# Designing a nanobody against a histidine phosphatase family protein

A surface built from helices, loops and an exposed strand poses a mixed chemical problem: a binder must cover its nonpolar patches while supplying hydrogen bonds to the polar groups it shields from water. Here that surface belongs to a histidine phosphatase family protein from Alphaproteobacteria, and the binder is a nanobody. All structures and outcomes come from a predictive model, and no binding was measured.

Target sequence: MSAPIYVLRHGETVWNTQHRQQGHRNSPLTARGQEQARRMGMALGACLGEEGADLVSSTQGRAVQTAGIVIGQLGERCLTWTRDARLREIGIGDWEGHTREELLAAGQQAGASRDESDWFLDAPGAEPLEAFAGRIRSFLDGVRLERPLVVVCHGQTSMVLRGIYLGMTPEESLRLDQPQDAFYRLADGKATHIPAQVIEPAF

Starting nanobody: EVQLVESGGGLVQTGGSLRLSCTASGSLSIFGFLGWYRQVPGTQYELVAGITKGGLTNYEDSVKGRFTISRDNAKNTLYLQMNSLKPEDTGMYYCAGVTKETALFSWGQGTQVTVSS

Backbone model:
Amino acid sequence: MSAPIYVLRHGETVWNTQHRQQGHRNSPLTARGQEQARRMGMALGACLGEEGADLVSSTQGRAVQTAGIVIGQLGERCLTWTRDARLREIGIGDWEGHTREELLAAGQQAGASRDESDWFLDAPGAEPLEAFAGRIRSFLDGVRLERPLVVVCHGQTSMVLRGIYLGMTPEESLRLDQPQDAFYRLADGKATHIPAQVIEPAF
Amino acid sequence: EVQLVESGGGLVQTGGSLRLSCTASGSLSIFGFLGWYRQVPGTQYELVAGITKGGLTNYEDSVKGRFTISRDNAKNTLYLQMNSLKPEDTGMYYCAGVTKETALFSWGQGTQVTVSS
Repeated sequence: MSAPIYVLRHGETVWNTQHRQQGHRNSPLTARGQEQARRMGMALGACLGEEGADLVSSTQGRAVQTAGIVIGQLGERCLTWTRDARLREIGIGDWEGHTREELLAAGQQAGASRDESDWFLDAPGAEPLEAFAGRIRSFLDGVRLERPLVVVCHGQTSMVLRGIYLGMTPEESLRLDQPQDAFYRLADGKATHIPAQVIEPAF
Repeated sequence: EVQLVESGGGLVQTGGSLRLSCTASGSLSIFGFLGWYRQVPGTQYELVAGITKGGLTNYEDSVKGRFTISRDNAKNTLYLQMNSLKPEDTGMYYCAGVTKETALFSWGQGTQVTVSS
């Protein structure tokens, strides 16, 4: 049996709170986003027990920042850390840095024939969905699962990575969730949701 | 709260070297992760080099082979040795650390590195 893959989306960023599309651009984690990363790291540590893991992150700053916090929780159990550009978020070209509202107000047809799951695919200069899925598939084809692998990436990246693992089409994958207070364990052909929220005591 | 103070920046010619220091007011052993970040003009910070408590290092691709991160727990000091410096290495360099108990990066005032042609 192959070792599990843990798929984490980066914590909340400033542009997440502003509903701005990031794509290949970046904004820093908020304080809440940093705490989300810490909580995911704690839950991941519980999943690993005493096992060591390899960690790979996207090259983008929000994912690297999240990875650093997760590594802070794992300590010596994090055996390697690499960055892989194939794990970058989907590029959305000219719409990066804008909200959907701003684009509509400027006369753009921001998803007029699409829904919430794929409206950004129409952006001028956007990365084609098949190209995006192709680079994620290339990443997965290259992994050797001799021990647990921790992947720190992005919303659409997480959805498509999980979708490929589950045998879904790229289009179907975009309907999956993209939590920042939970992550997914991929093992034995299944994706298991692992919550990372701190439940505050009633006291 | 442990304070982190950066030093060692300065003006250096292309091809030169600098050694940055980040001295902690307390034990470095509380940090599961320590790193050097640099700010490119604008708002974006990037992790240049990181080191875990167990000694695992990670480097941004553009600095691999030229920069070396290390820690001296006895002196409570994190170092960044920067060799073969290039003009694109110019920036404000910050150290930051994360403990198991808190997710917040501590940011100092930074230390300026300027690499002239």

Residues are numbered sequentially along each chain, not by an antibody scheme, and belong to the binder unless identified as the target's. CDR1, CDR2 and CDR3 are the nanobody's variable loops. The starting design is the first running best.

1. Mutating tyrosine 59 to aspartate in CDR2 makes the candidate far less likely to bind, by the model. Tyr59 only grazes target Arg83, and the mutant has no reliable modelled position on the target. Aspartate might seem a natural partner for arginine, and so faint a contact does not explain the loss. Tyr59 stays.

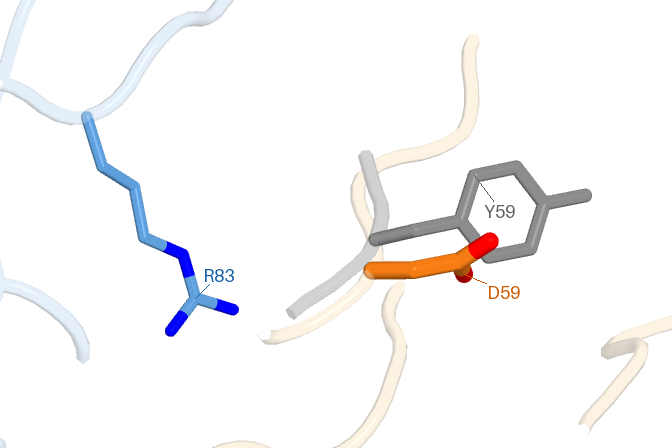
Tyrosine 59 to aspartate beside target Arg83, with the old side chain gray, the new one orange and target residues blue. Each close-up shows one of several predicted models, with close polar atoms joined by dashes; the text goes by what most predictions agree on, which may be fewer bonds.

2. With phenylalanine 105 to tryptophan in CDR3, predicted affinity decreases sharply. Phe105 lies against target Gln65 and Ile69 while its backbone hydrogen-bonds to target Gln34. The mutant cannot be placed with confidence, perhaps because the larger ring fits poorly against these helices. The mutation is dropped.

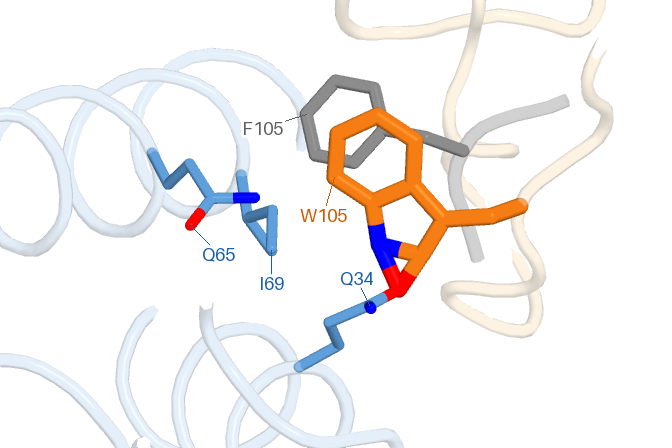
Phenylalanine 105 to tryptophan, with target Gln34, Gln65 and Ile69.

3. Valine 98 to aspartate and glutamate 101 to serine, both in CDR3, give a candidate that ranks lower. Val98 meets target Ile69, whereas Glu101 only brushes target Arg38; the new complex is too uncertain to read. A charge beside isoleucine is plausibly costly, but either mutation could be responsible. Neither is kept.

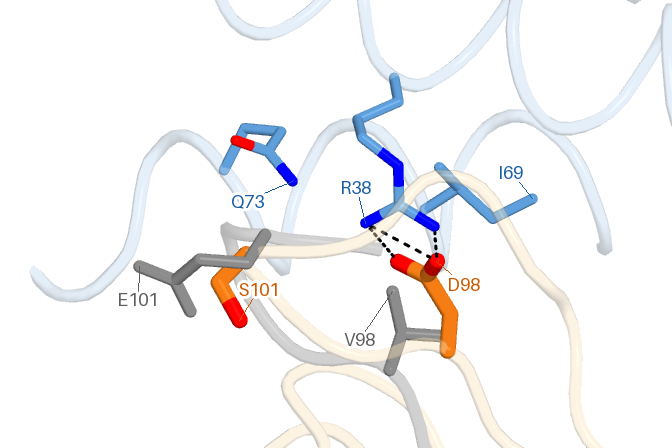
Valine 98 to aspartate and glutamate 101 to serine, with target Arg38, Ile69 and Gln73.

4. Changing leucine 104 to phenylalanine in CDR3 leaves predicted affinity about the same. Either side chain rests on target Ala31. Elsewhere, Asn58 gains packing against target Arg83 and Val98 loses it against target Ile69. Extra nonpolar bulk seems to offer little, and the running best stands.

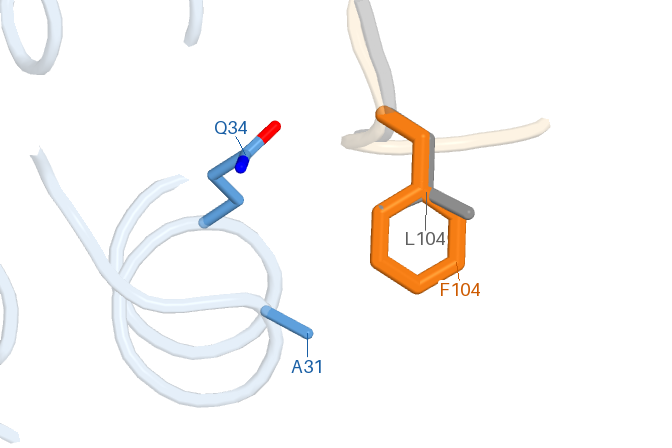
Leucine 104 to phenylalanine, with target Ala31 and Gln34.

5. Glutamate 101 to glycine is predicted to diminish binding. Glu101 has only marginal contact with target Arg38, and the mutant yields no trustworthy arrangement. Glycine may loosen the loop or remove a longer-range charge attraction. Glu101 is retained.

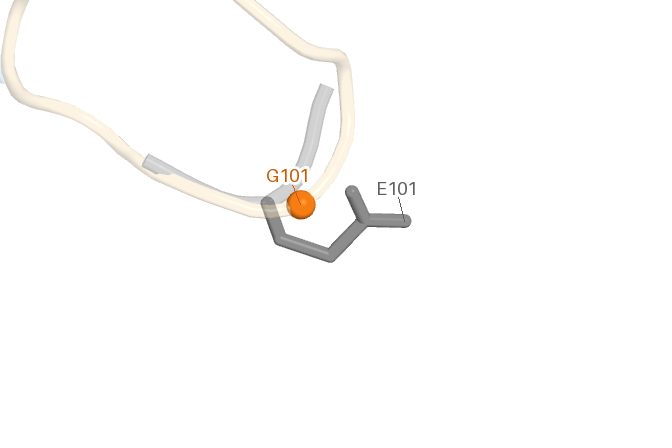
Glutamate 101 to glycine, with no target residue near enough to draw.

6. With glycine 32 to alanine in CDR1, the nanobody is predicted to bind more tightly. Gly32 scarcely reaches target Ile71 and Gly72, but Ala32 settles onto that glycine, and Asn58 gains packing against target Arg83. The added methyl group probably fills space that glycine leaves open on the target helix. This becomes the running best.

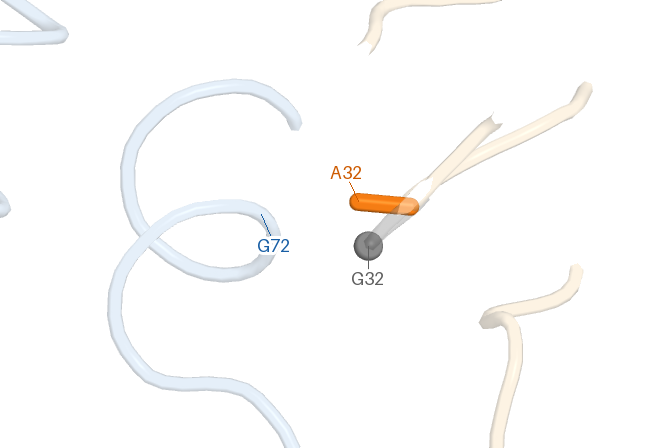
Glycine 32 to alanine, with target Gly72.

7. Combining alanine 103 to leucine with phenylalanine 105 to tryptophan gives a candidate that ranks far lower. In CDR3, Ala103 sits against target Gln34 and Arg38, and Phe105 against target Gln65 and Ile69. Enlarging both leaves no dependable complex. Tryptophan was already damaging alone, so leucine's effect is unknown. Both are discarded.

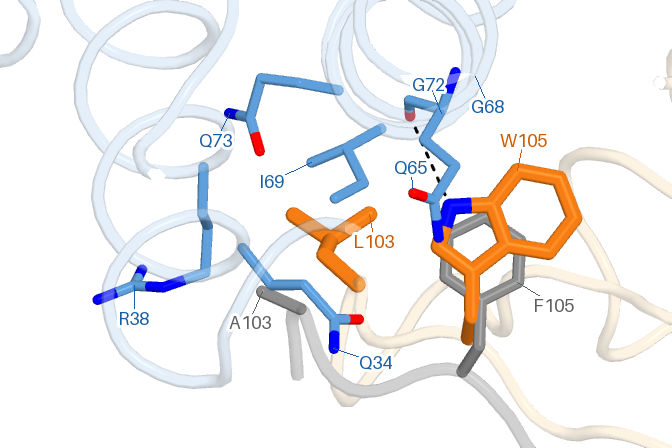
Alanine 103 to leucine and phenylalanine 105 to tryptophan, with target residues including Gln34, Arg38, Gln65 and Ile69.

8. Phenylalanine 33 to leucine in CDR1, together with leucine 104 to glutamine, is predicted to boost binding. Leu33 keeps the ring's contacts with target Gly68 and Trp81. Gln104 trades packing on target Ala31 and Gln34 for a hydrogen bond to the latter. Ala103 also reaches target Ile69, while Phe105 loses its backbone bond to target Gln34. Pairing the glutamine amides may explain the gain, though neither mutation is isolated. Both enter the running best.

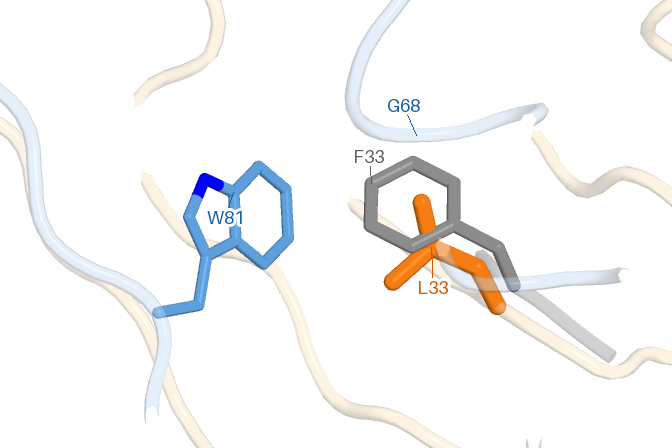
Phenylalanine 33 to leucine, with target Gly68 and Trp81.

9. With leucine 56 to asparagine in CDR2 and glutamate 101 to lysine, the candidate is predicted to bind much more weakly. Leu56 covers target Cys78, Leu79, Thr80 and Trp81, whereas Asn56 merely skims that stretch. Lys101, like glutamate, hardly touches target Arg38. Lost nonpolar packing and repulsion between positive charges could both contribute. The running best is unchanged.

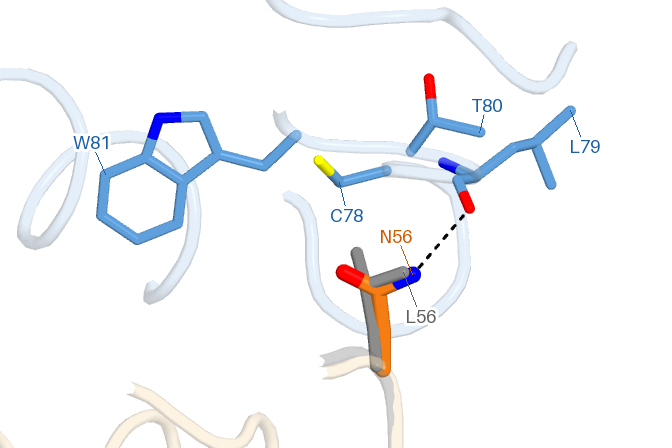
Leucine 56 to asparagine, with target Cys78, Leu79, Thr80 and Trp81.

10. After threonine 52 to methionine in CDR2 and glutamine 104 to leucine, predicted affinity decreases. Thr52 is only just in reach of target Ile71; Met52 presses on it and on target Cys78. However, Leu56 loses target Cys78 and Leu79, suggesting competition for space. Leu104 still touches target Gln34 but gives up the hydrogen bond. Neither mutation is carried forward.

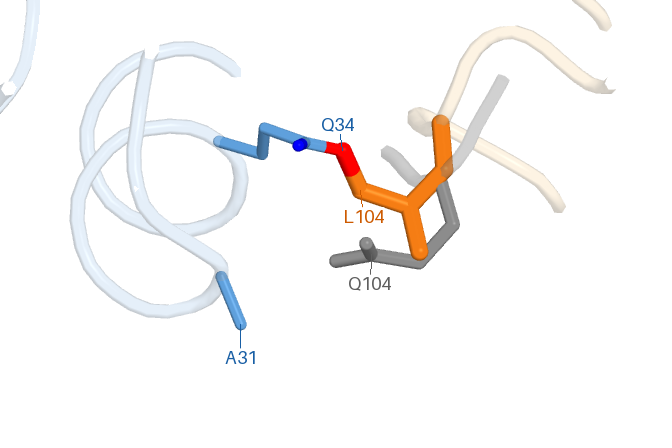
Glutamine 104 to leucine, with target Ala31 and Gln34.

11. Threonine 102 to asparagine and alanine 103 to proline, neighbors in CDR3, make the candidate more likely to bind, by the model. Thr102 grazes target Arg38, while Asn102 has no lasting target contact. Pro103 keeps alanine's contacts with target Gln34, Arg38 and Ile69. Nearby, Gln104 gains a hydrogen bond to the backbone of target Ala31, and Phe105 recovers its backbone bond to target Gln34. Proline may hold the loop in a favorable shape, although Asn102 could also matter. The pair joins the running best.

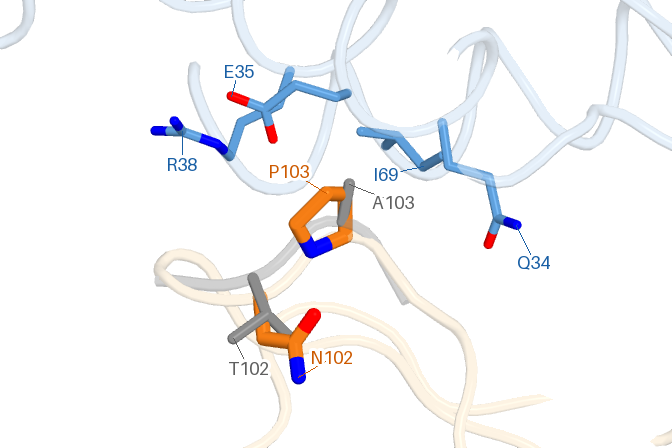
Threonine 102 to asparagine and alanine 103 to proline, with target Gln34, Glu35, Arg38 and Ile69.

12. A candidate carrying leucine 56 to tryptophan and tyrosine 59 to leucine ranks lower. Trp56 keeps target Thr80 and Trp81, hydrogen-bonding to the latter's backbone, but gives up target Cys78 and Leu79. Position 59 stays at the fringe of target Arg83. Leu47 and Phe105 gain contacts, yet Gln104 loses its bond to target Ala31 and its packing there and on target Gln34. The losses apparently outweigh the gains, and the pair is set aside.

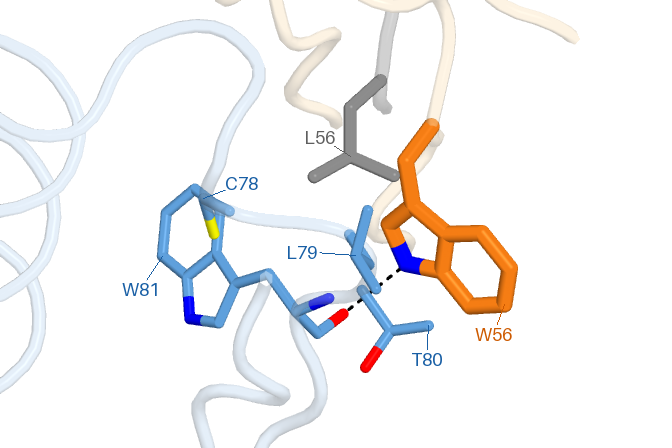
Leucine 56 to tryptophan, with target Cys78, Leu79, Thr80 and Trp81.

13. With leucine 33 to phenylalanine and threonine 52 to serine, predicted affinity increases. The restored ring meets target Gly68 and Trp81, as leucine does, and Ser52 remains barely in touch with target Ile71. Val98 regains target Ile69, while Leu56 loses target Leu79 and Trp81. A flat ring may suit glycine and tryptophan, but the contacts do not clearly explain the gain. Both mutations pass into the running best.

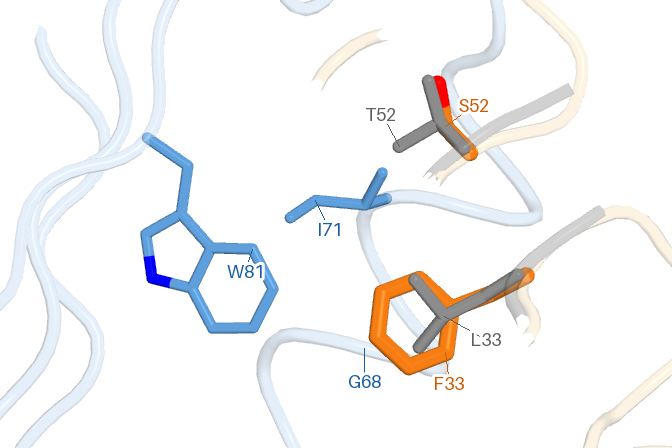
Leucine 33 to phenylalanine and threonine 52 to serine, with target Gly68, Ile71 and Trp81.

14. Tyrosine 59 to proline with phenylalanine 105 to tryptophan is predicted to diminish binding greatly. Pro59, like tyrosine, only brushes target Arg83, to which Asn58 adds a backbone hydrogen bond. Trp105 keeps its contacts with target Gln34 and Gln65 but loses target Ile69, again suggesting a poorer fit. Both positions have proved sensitive alone, and neither mutation is kept.

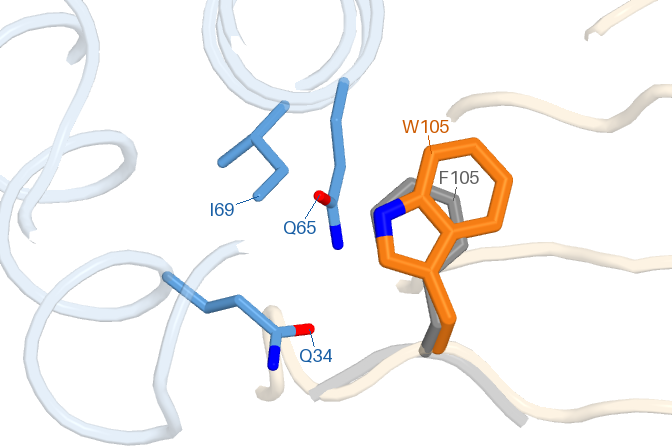
Phenylalanine 105 to tryptophan, with target Gln34, Gln65 and Ile69.

15. Mutating tyrosine 59 to glutamate and glutamine 104 to leucine gives a nanobody predicted to bind far more weakly. Position 59 remains marginal to target Arg83. Leu104 preserves packing on target Ala31 and Gln34, but its hydrocarbon side chain cannot make glutamine's hydrogen bonds to them. That loss may add to the cost of replacing Tyr59. The running best stands.

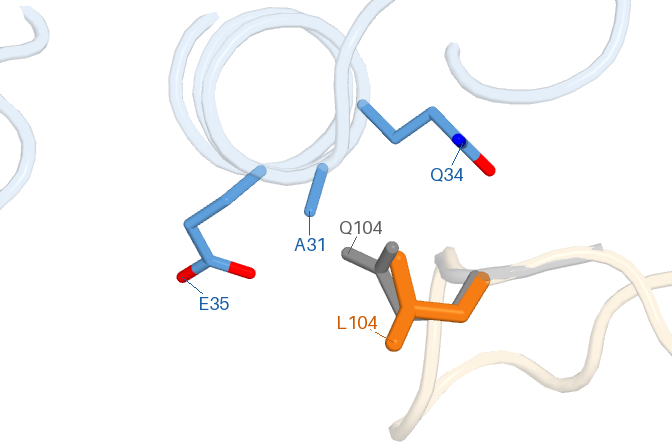
Glutamine 104 to leucine, with target Ala31, Gln34 and Glu35.

16. Leucine 56 to serine and asparagine 58 to glutamine, both in CDR2, leave the candidate much less likely to bind, by the model. Leu56 rests on target Cys78 and Thr80, while Asn58 hydrogen-bonds to target Arg83 and the backbone of target Trp81. No convincing complex emerges for the mutant. Serine presumably sacrifices packing, and the longer amide may overshoot its partners on the strand. Both are dropped.

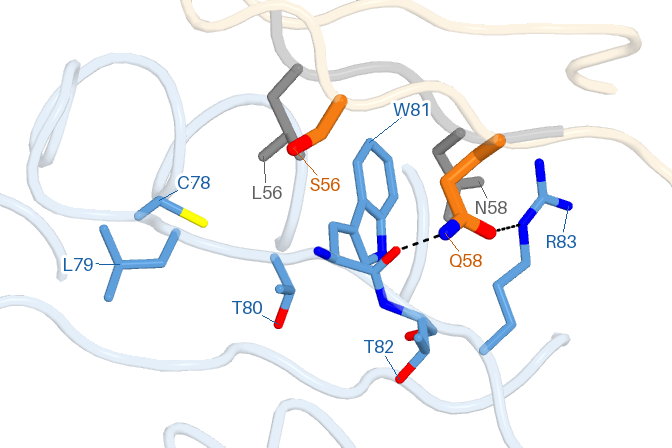
Leucine 56 to serine and asparagine 58 to glutamine, with target Cys78 through Arg83.

17. With lysine 100 to glutamine in CDR3, the candidate ranks about level with the running best. Either residue hydrogen-bonds to target Gln73 through its own backbone, which probably explains the tolerance. Framework Gln44 gains a bond to the backbone of target Asn26, without evident benefit. Lys100 stays.

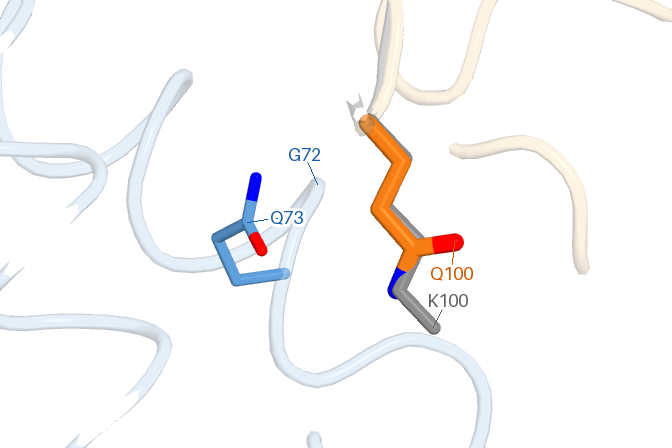
Lysine 100 to glutamine, with target Gly72 and Gln73.

The best design overall is candidate 13, which ranks far higher than the start and has a confidently predicted interface. It carries glycine 32 to alanine, threonine 52 to serine, threonine 102 to asparagine, alanine 103 to proline and leucine 104 to glutamine.

Final nanobody: EVQLVESGGGLVQTGGSLRLSCTASGSLSIFAFLGWYRQVPGTQYELVAGISKGGLTNYEDSVKGRFTISRDNAKNTLYLQMNSLKPEDTGMYYCAGVTKENPQFSWGQGTQVTVSS

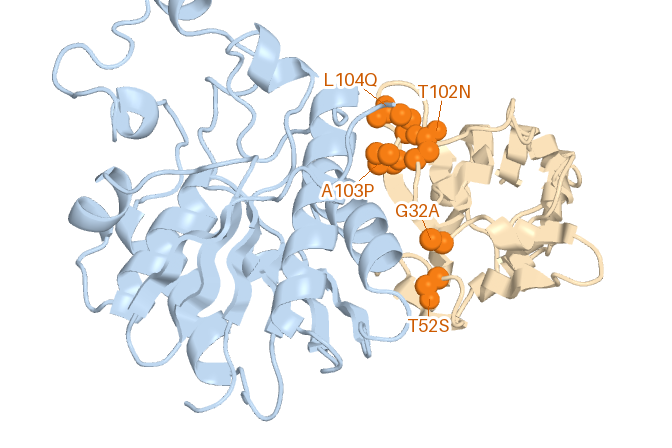
The final complex, with the target pale blue, the binder pale orange and side chains that differ from the start as orange spheres.

On the target's helices, the predictions favor nonpolar side chains of matched size: Ala32 on target Gly72, Phe33 against target Gly68 and neighboring strand residue Trp81, and Val98 and Phe105 on target Ile69. They also favor Pro103, tested only alongside Asn102, and an amide at 104 that hydrogen-bonds to target Ala31 and Gln34. Position 100 binds target Gln73 through its backbone and accepts lysine or glutamine.

Along the target's strand and adjoining loop, the predictions favor leucine at 56, the short amide of Asn58 and a small residue at 52, with framework Leu47 lying on target Val64 and Trp81. They disfavor tryptophan at 105, glycine at 101 and every tested replacement of Tyr59, despite its slight contact. Small polar residues at 56 and aspartate at 98 also look best avoided, although that evidence comes only from paired mutations.